Biochemist: The target is a DUF952 domain-containing protein from Actinomycetes: MIYHLAEPADWEQAHDSGAYDSSTRGIRLEQQGFIHACKDHDQLKRVAQTIYADKPQLLLLTMDEEKLEAAGLEVRYEPGDSRDPNSEVFPHIYGGAIPLDLIECERYQA

The starting nanobody, numbered sequentially along its chain, is: QVQLVESGGGLVQAGGSLRLSCAASGSISALNAMGWYRQAPGKQRELVAAIYGNLFSFYADSVKGRFTLSRDNAKNTVYLQMNSLKPEDTAVYYCNVPPSGEYWGQGTQVTVSS

Structural biologist: The structures and changes in binding discussed here are all predictions, not measurements.

Biochemist: What do S57K and F58W do in the binder's CDR2?

Structural biologist: The modelled interaction gets much weaker. In the parent sequence, S57 hydrogen-bonds to target D81, and F58 rests against target I27, Q31 and Q32. The candidate cannot be placed reliably. Both replacements are larger, so crowding is plausible, but either could be responsible.

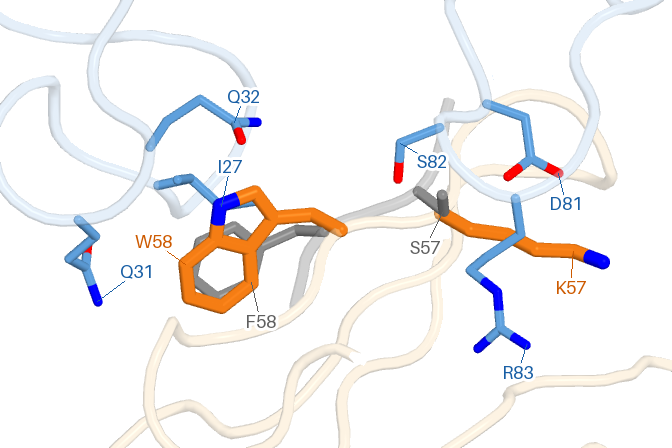
S57K and F58W overlaid on the parent pose near target I27, Q31, Q32 and D81, with old side chains gray, new ones orange and target residues blue. These views use one predicted model apiece and draw its polar contacts as dashes; some don't hold up in repeat predictions, and the text doesn't count them.

Biochemist: And L55I with F58R, also in CDR2?

Structural biologist: Again the modelled interaction is far weaker, with no dependable pose. Binder L55 normally touches a mostly hydrophobic patch of target V47, T50, I51 and F90. Isoleucine branches closer to the backbone and may fit differently, while arginine brings a charge beside target I27.

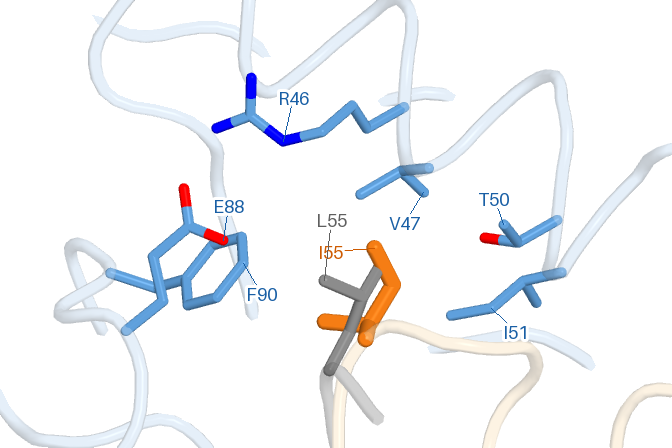
L55I with target V47, T50, I51 and F90.

Biochemist: How about A33S in CDR1 and P98L in CDR3?

Structural biologist: They weaken the modelled interaction. Binder A33 lies against target R25, and the backbone of P98 hydrogen-bonds to that arginine. S33 makes no lasting contact and L98 only grazes it. Binder P99 shifts from target G26 to R25, which apparently does not compensate.

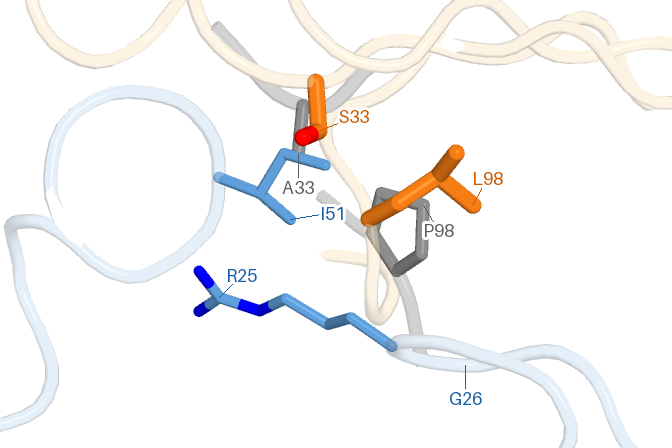
A33S and P98L beside target R25 and G26.

Biochemist: What happens with G53L and F56Y in CDR2?

Structural biologist: The modelled interaction gets weaker, and the pose changes. Binder F56 sits among target H36, V47, I51, G80 and F90. Y56 instead touches T50 and I51, hydrogen-bonding to R25 and the I51 backbone. Binder position 53 goes from brushing target T50 to contacting G80. The new hydrogen bonds seem a poor trade for the original aromatic packing.

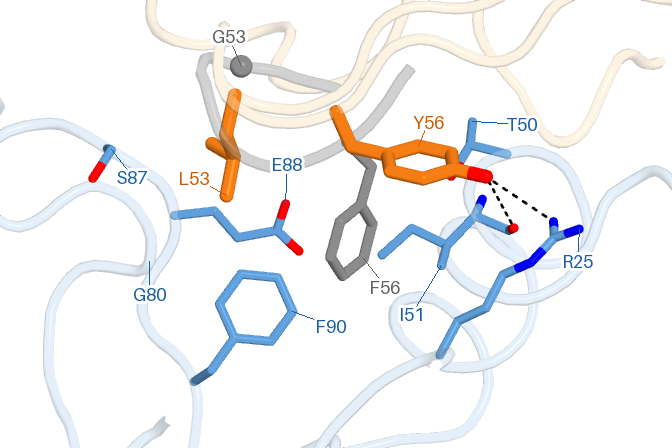
G53L and F56Y near target R25, T50, I51 and G80, with the old binder overlaid on the new pose.

Biochemist: Take L31N in CDR1 together with S57G.

Structural biologist: That gives a much weaker modelled interaction and an uncertain placement. Binder L31 hardly reaches target D54, so little direct contact is at stake there. Glycine at 57 removes the hydroxyl available to target D81 and can loosen the loop, making it the likelier suspect.

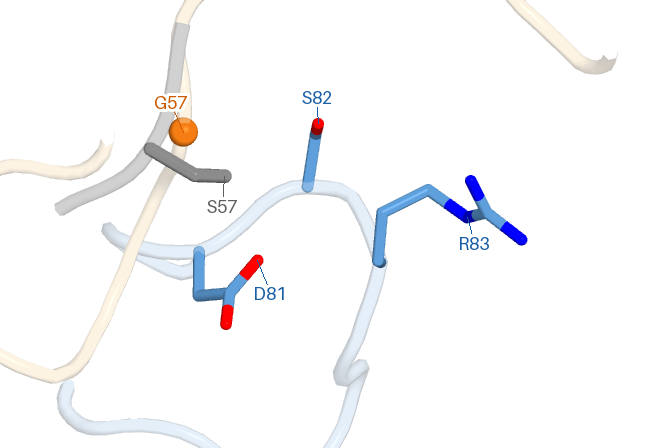
S57G overlaid on the parent pose near target D81, S82 and R83.

Biochemist: What about L55F paired with F58R?

Structural biologist: The modelled interaction weakens sharply, and no reliable pose emerges. Phenylalanine keeps position 55 hydrophobic for target V47, I51 and F90, but arginine again removes the ring beside target I27. F58R now appears in two much weaker candidates, so L55F cannot be judged from this one.

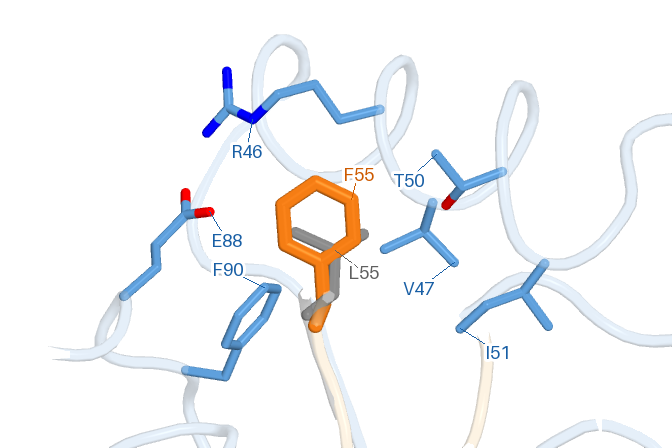
L55F with target V47, T50, I51 and F90.

Biochemist: And A50W with G53Q in CDR2?

Structural biologist: Here too the modelled interaction is much weaker. Binder A50 and G53 only skim target I27 and T50, respectively, and enlarging both leaves no trustworthy pose. They may need to be small to let their neighbours reach the target.

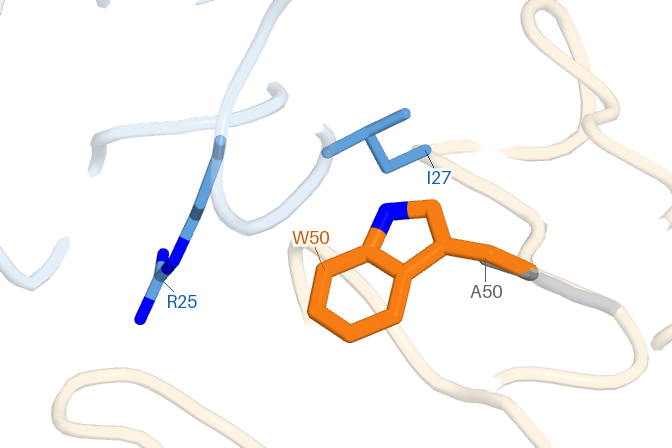
A50W overlaid on the parent pose beside target R25 and I27.

Biochemist: How do Y52N and F58V fare?

Structural biologist: The modelled interaction gets weaker. Binder Y52 lies against target T24, R25, I27 and I51 and hydrogen-bonds to the R25 backbone. N52 keeps that bond and adds one to T24, but retains packing only with I51. V58 loses target Q31, and binder L55 loses target T50 and I51. Small gains elsewhere, such as binder L47 reaching target Q31, apparently cannot replace two rings.

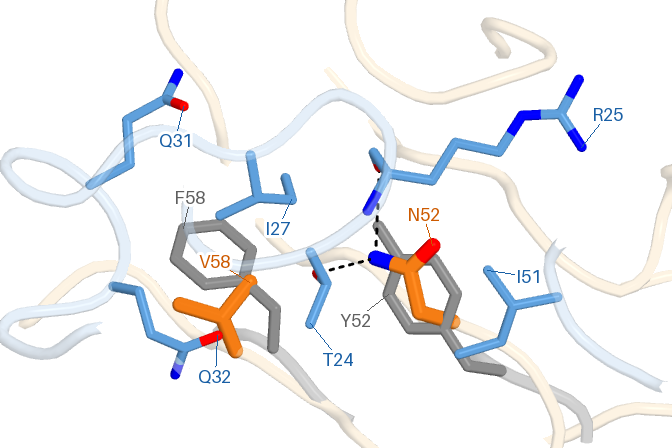
Y52N and F58V with target T24, R25, I27, Q31, Q32 and I51.

Biochemist: What comes of F56W and P98I?

Structural biologist: The modelled interaction gets stronger, and this becomes the parent sequence. W56 keeps the phenylalanine's contacts with target H36, V47, I51, G80 and F90 and also reaches T24. I98 gives up the backbone hydrogen bond to target R25 and only brushes R25 and G26. The larger ring filling its site is the more plausible explanation, though the mutations are not separated.

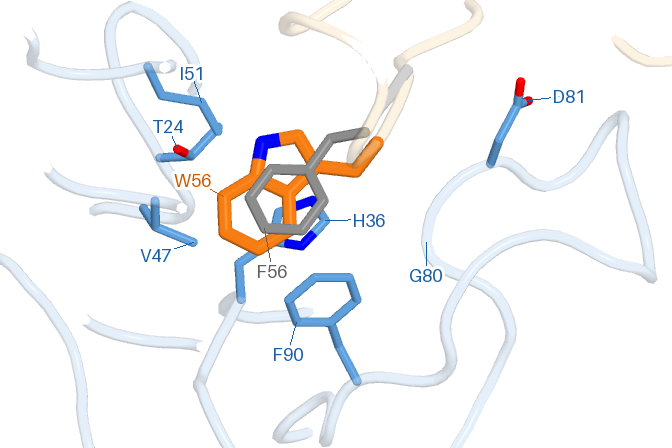
F56W among target T24, H36, V47, I51, G80 and F90.

Biochemist: On that parent, what do N32R in CDR1 and Y52D do?

Structural biologist: They leave the modelled interaction far weaker, without a credible pose. Binder N32 had touched target I51 and hydrogen-bonded to D54. Arginine might suit that acid, but aspartate at 52 replaces a ring with a charge beside target I27 and I51, which is probably costly.

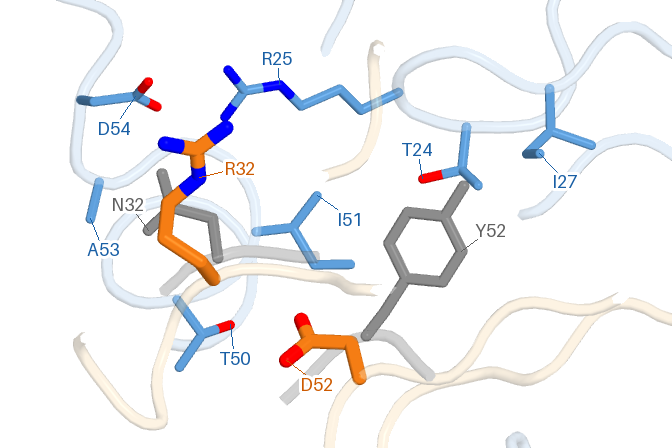
N32R and Y52D near target T24, R25, I27, I51 and D54.

Biochemist: And Y52N with F58L?

Structural biologist: The modelled interaction gets much weaker, and the binder's position is unresolved. Both rings flanking target I27 are gone, as with Y52N and F58V. The contacts do not explain why this pair suffers more, and the parent differs too.

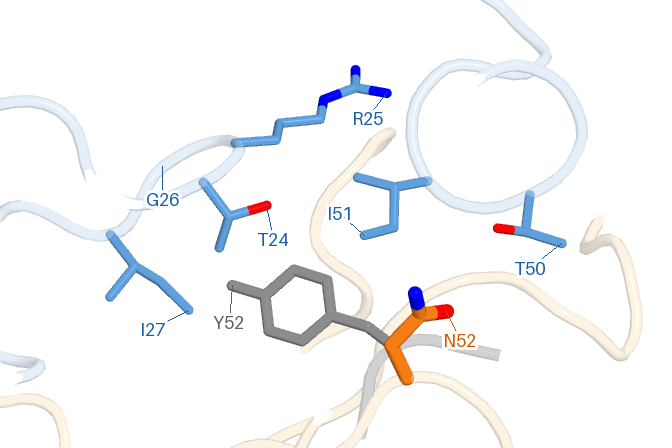
Y52N with target T24, R25, I27 and I51.

Biochemist: What about N32I and I98L?

Structural biologist: The result is a weaker modelled interaction. I32 touches target I51, A53 and D54 but loses the asparagine's hydrogen bond to D54. L98 contacts target G26 and I27, and its backbone bonds to R25. Putting a nonpolar side chain against an aspartate may outweigh those gains; added contacts are not necessarily helpful.

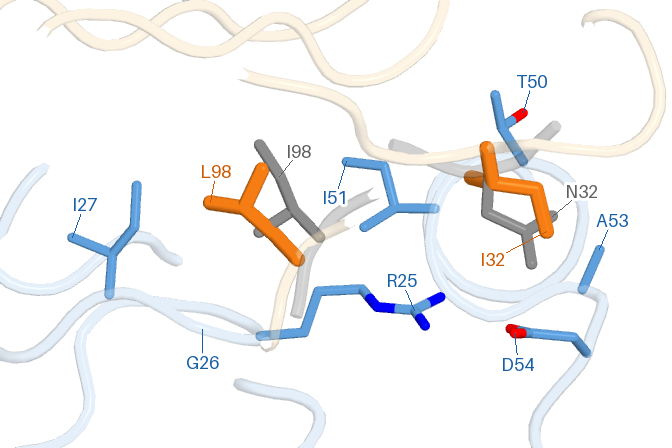
N32I and I98L with target R25, G26, I27, I51, A53 and D54.

Biochemist: How does Y52W combine with L55F?

Structural biologist: The modelled interaction strengthens, and both mutations enter the parent sequence. W52 preserves the tyrosine's contacts, including the hydrogen bond to the target's R25 backbone. F55 keeps target V47, I51 and F90, adds R46 and T50, and forms a backbone-to-backbone bond with D81. Broader rings probably cover these surfaces better. L55F is evidently tolerated here, which points further toward F58R as the earlier problem.

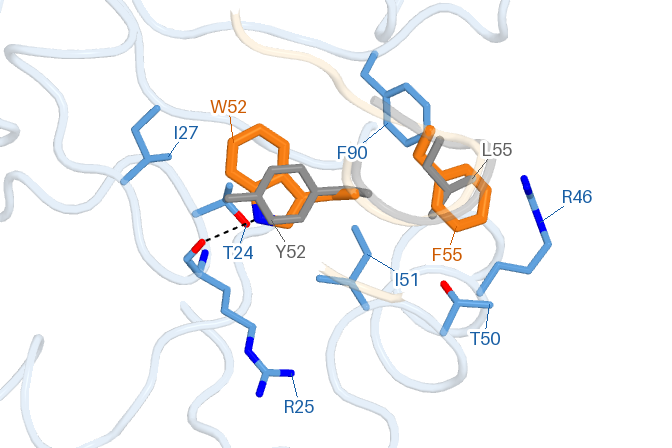
Y52W and L55F with target T24, R25, I27, R46, T50, I51 and F90.

Biochemist: What follows from F55R and Y59R in CDR2?

Structural biologist: A much weaker modelled interaction, with no convincing pose. Binder F55 had covered the hydrophobic patch next to target R46, and Y59 had leaned against target R83. Each mutation trades a ring for a positive charge near a target arginine, so repulsion and lost packing are both plausible.

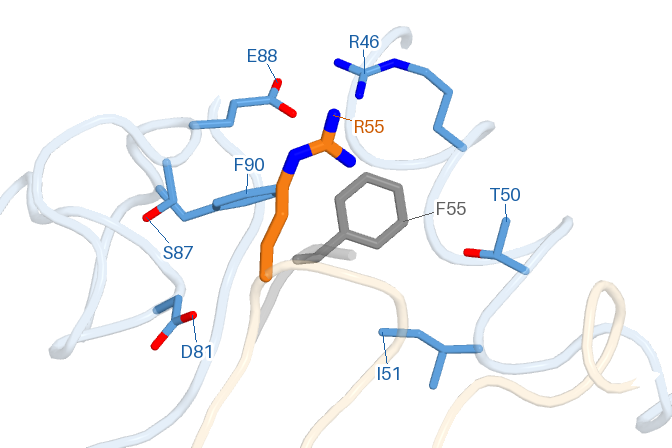
F55R overlaid on the parent pose near target R46, T50, I51 and F90.

Biochemist: And S57T with S100P in CDR3?

Structural biologist: The modelled interaction gets stronger, giving a new parent sequence. Like the serine, T57 touches and hydrogen-bonds to target D81 and pairs backbones with G80, though the bond to the S82 backbone disappears. Binder F55 loses its bond to target D81, while framework G65 gains a backbone bond to target R83. Neither residue at 100 makes a persistent contact. The contacts do not clearly explain the gain; stiffer loops are one possibility.

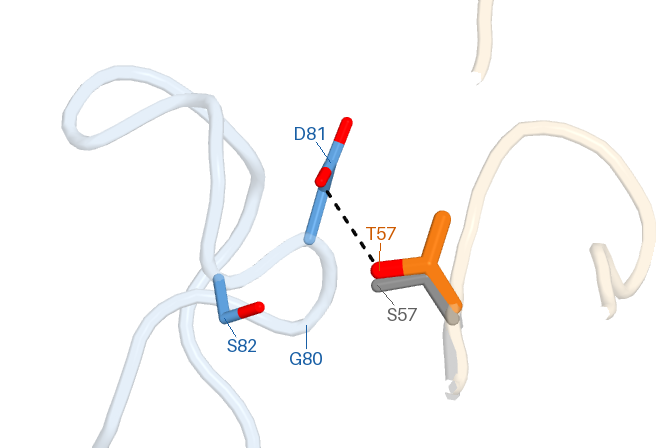
S57T beside target G80, D81 and S82.

Biochemist: What do N32T and I98E do?

Structural biologist: They make the modelled interaction far weaker. In this parent, binder N32 touches target T50 and bonds to its backbone, while I98 lies against target G26 and bonds through its backbone to R25. T32 touches only target I51, and E98 holds no stable contact despite the nearby arginine. Binder A33 and W52 also lose interactions with target R25, so a looser hold on that loop may be the cost.

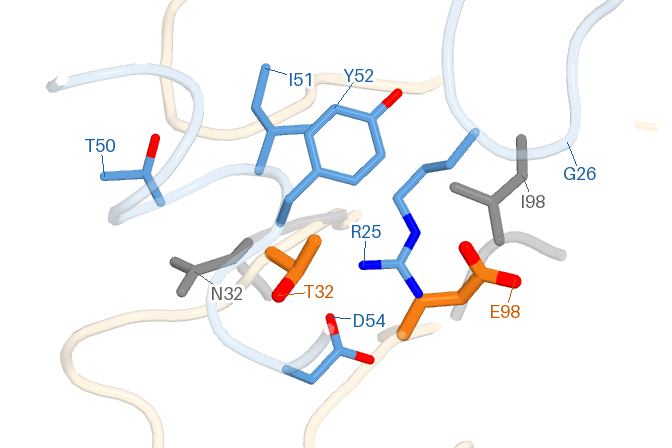
N32T and I98E near target R25, G26, T50 and I51.

Biochemist: How about W52L and I98G?

Structural biologist: The modelled interaction weakens greatly, and the pose becomes uncertain. Leucine cannot make the tryptophan's side-chain hydrogen bond to the target's R25 backbone, and offers less surface to T24, I27 and I51. Glycine removes the binder side chain beside target G26. Both probably loosen the same target loop.

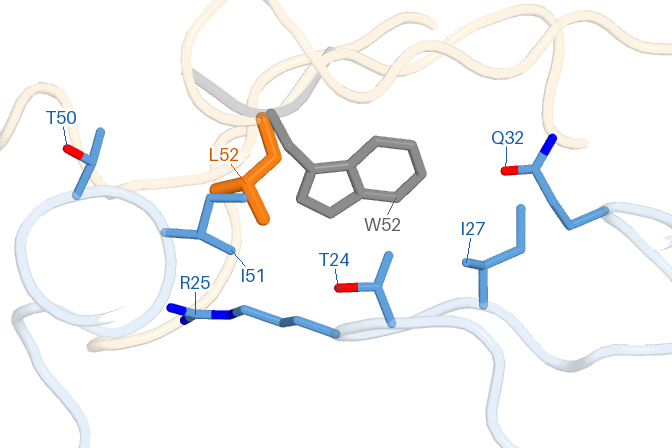
W52L overlaid on the parent pose near target T24, R25, I27 and I51.

Biochemist: And Y59R with P99E in CDR3?

Structural biologist: The modelled interaction is much weaker, with no settled placement. Y59R again puts a positive charge by target R83, and P99E replaces the rigid proline against target G26 with a flexible acid. Either could contribute.

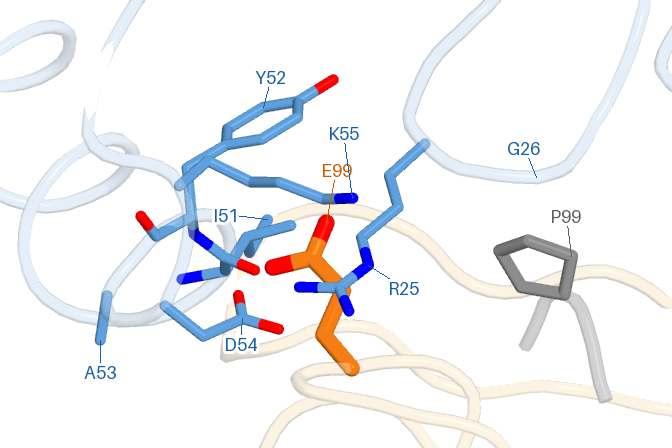
P99E overlaid on the parent pose near target R25, G26 and D54.

Biochemist: Which candidate is best overall?

Structural biologist: The one carrying Y52W, L55F, F56W, S57T, P98I and S100P. Its modelled interaction is far stronger than the starting nanobody's, and its interface is confidently predicted: QVQLVESGGGLVQAGGSLRLSCAASGSISALNAMGWYRQAPGKQRELVAAIWGNFWTFYADSVKGRFTLSRDNAKNTVYLQMNSLKPEDTAVYYCNVIPPGEYWGQGTQVTVSS

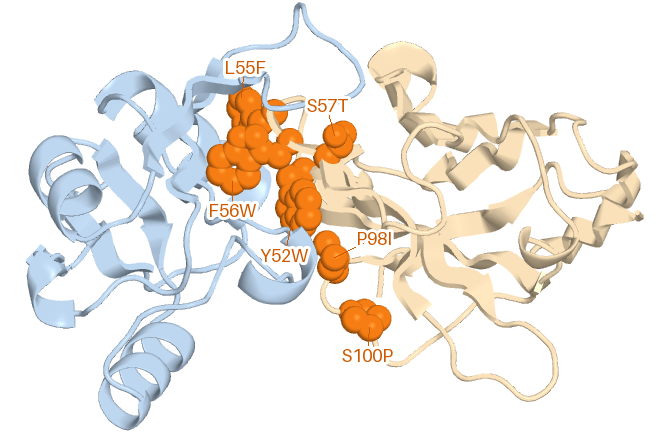
The whole final complex, with the target pale blue, the binder pale orange and side chains that differ from the start as orange spheres.

Biochemist: So what does this target want from a binder?

Structural biologist: The predictions favor an aromatic CDR2. Binder W52 lies against target T24, I27 and I51 and bonds to the R25 backbone. F55 and W56 cover the patch around target V47, I51 and F90, and F58 meets target I27, Q31 and Q32.

Around those rings, they favor a small hydroxyl side chain at binder 57 for target D81, asparagine at 32 near target T50, and tyrosine at 59 against target R83. Binder A33, I98 and P99 suit the target's R25–G26 loop.

They disfavor shrinking the rings or replacing them with charges, enlarging binder positions 50 and 53, and placing acids at 98 or 99. Because the mutations come in pairs, each single-position preference remains an inference.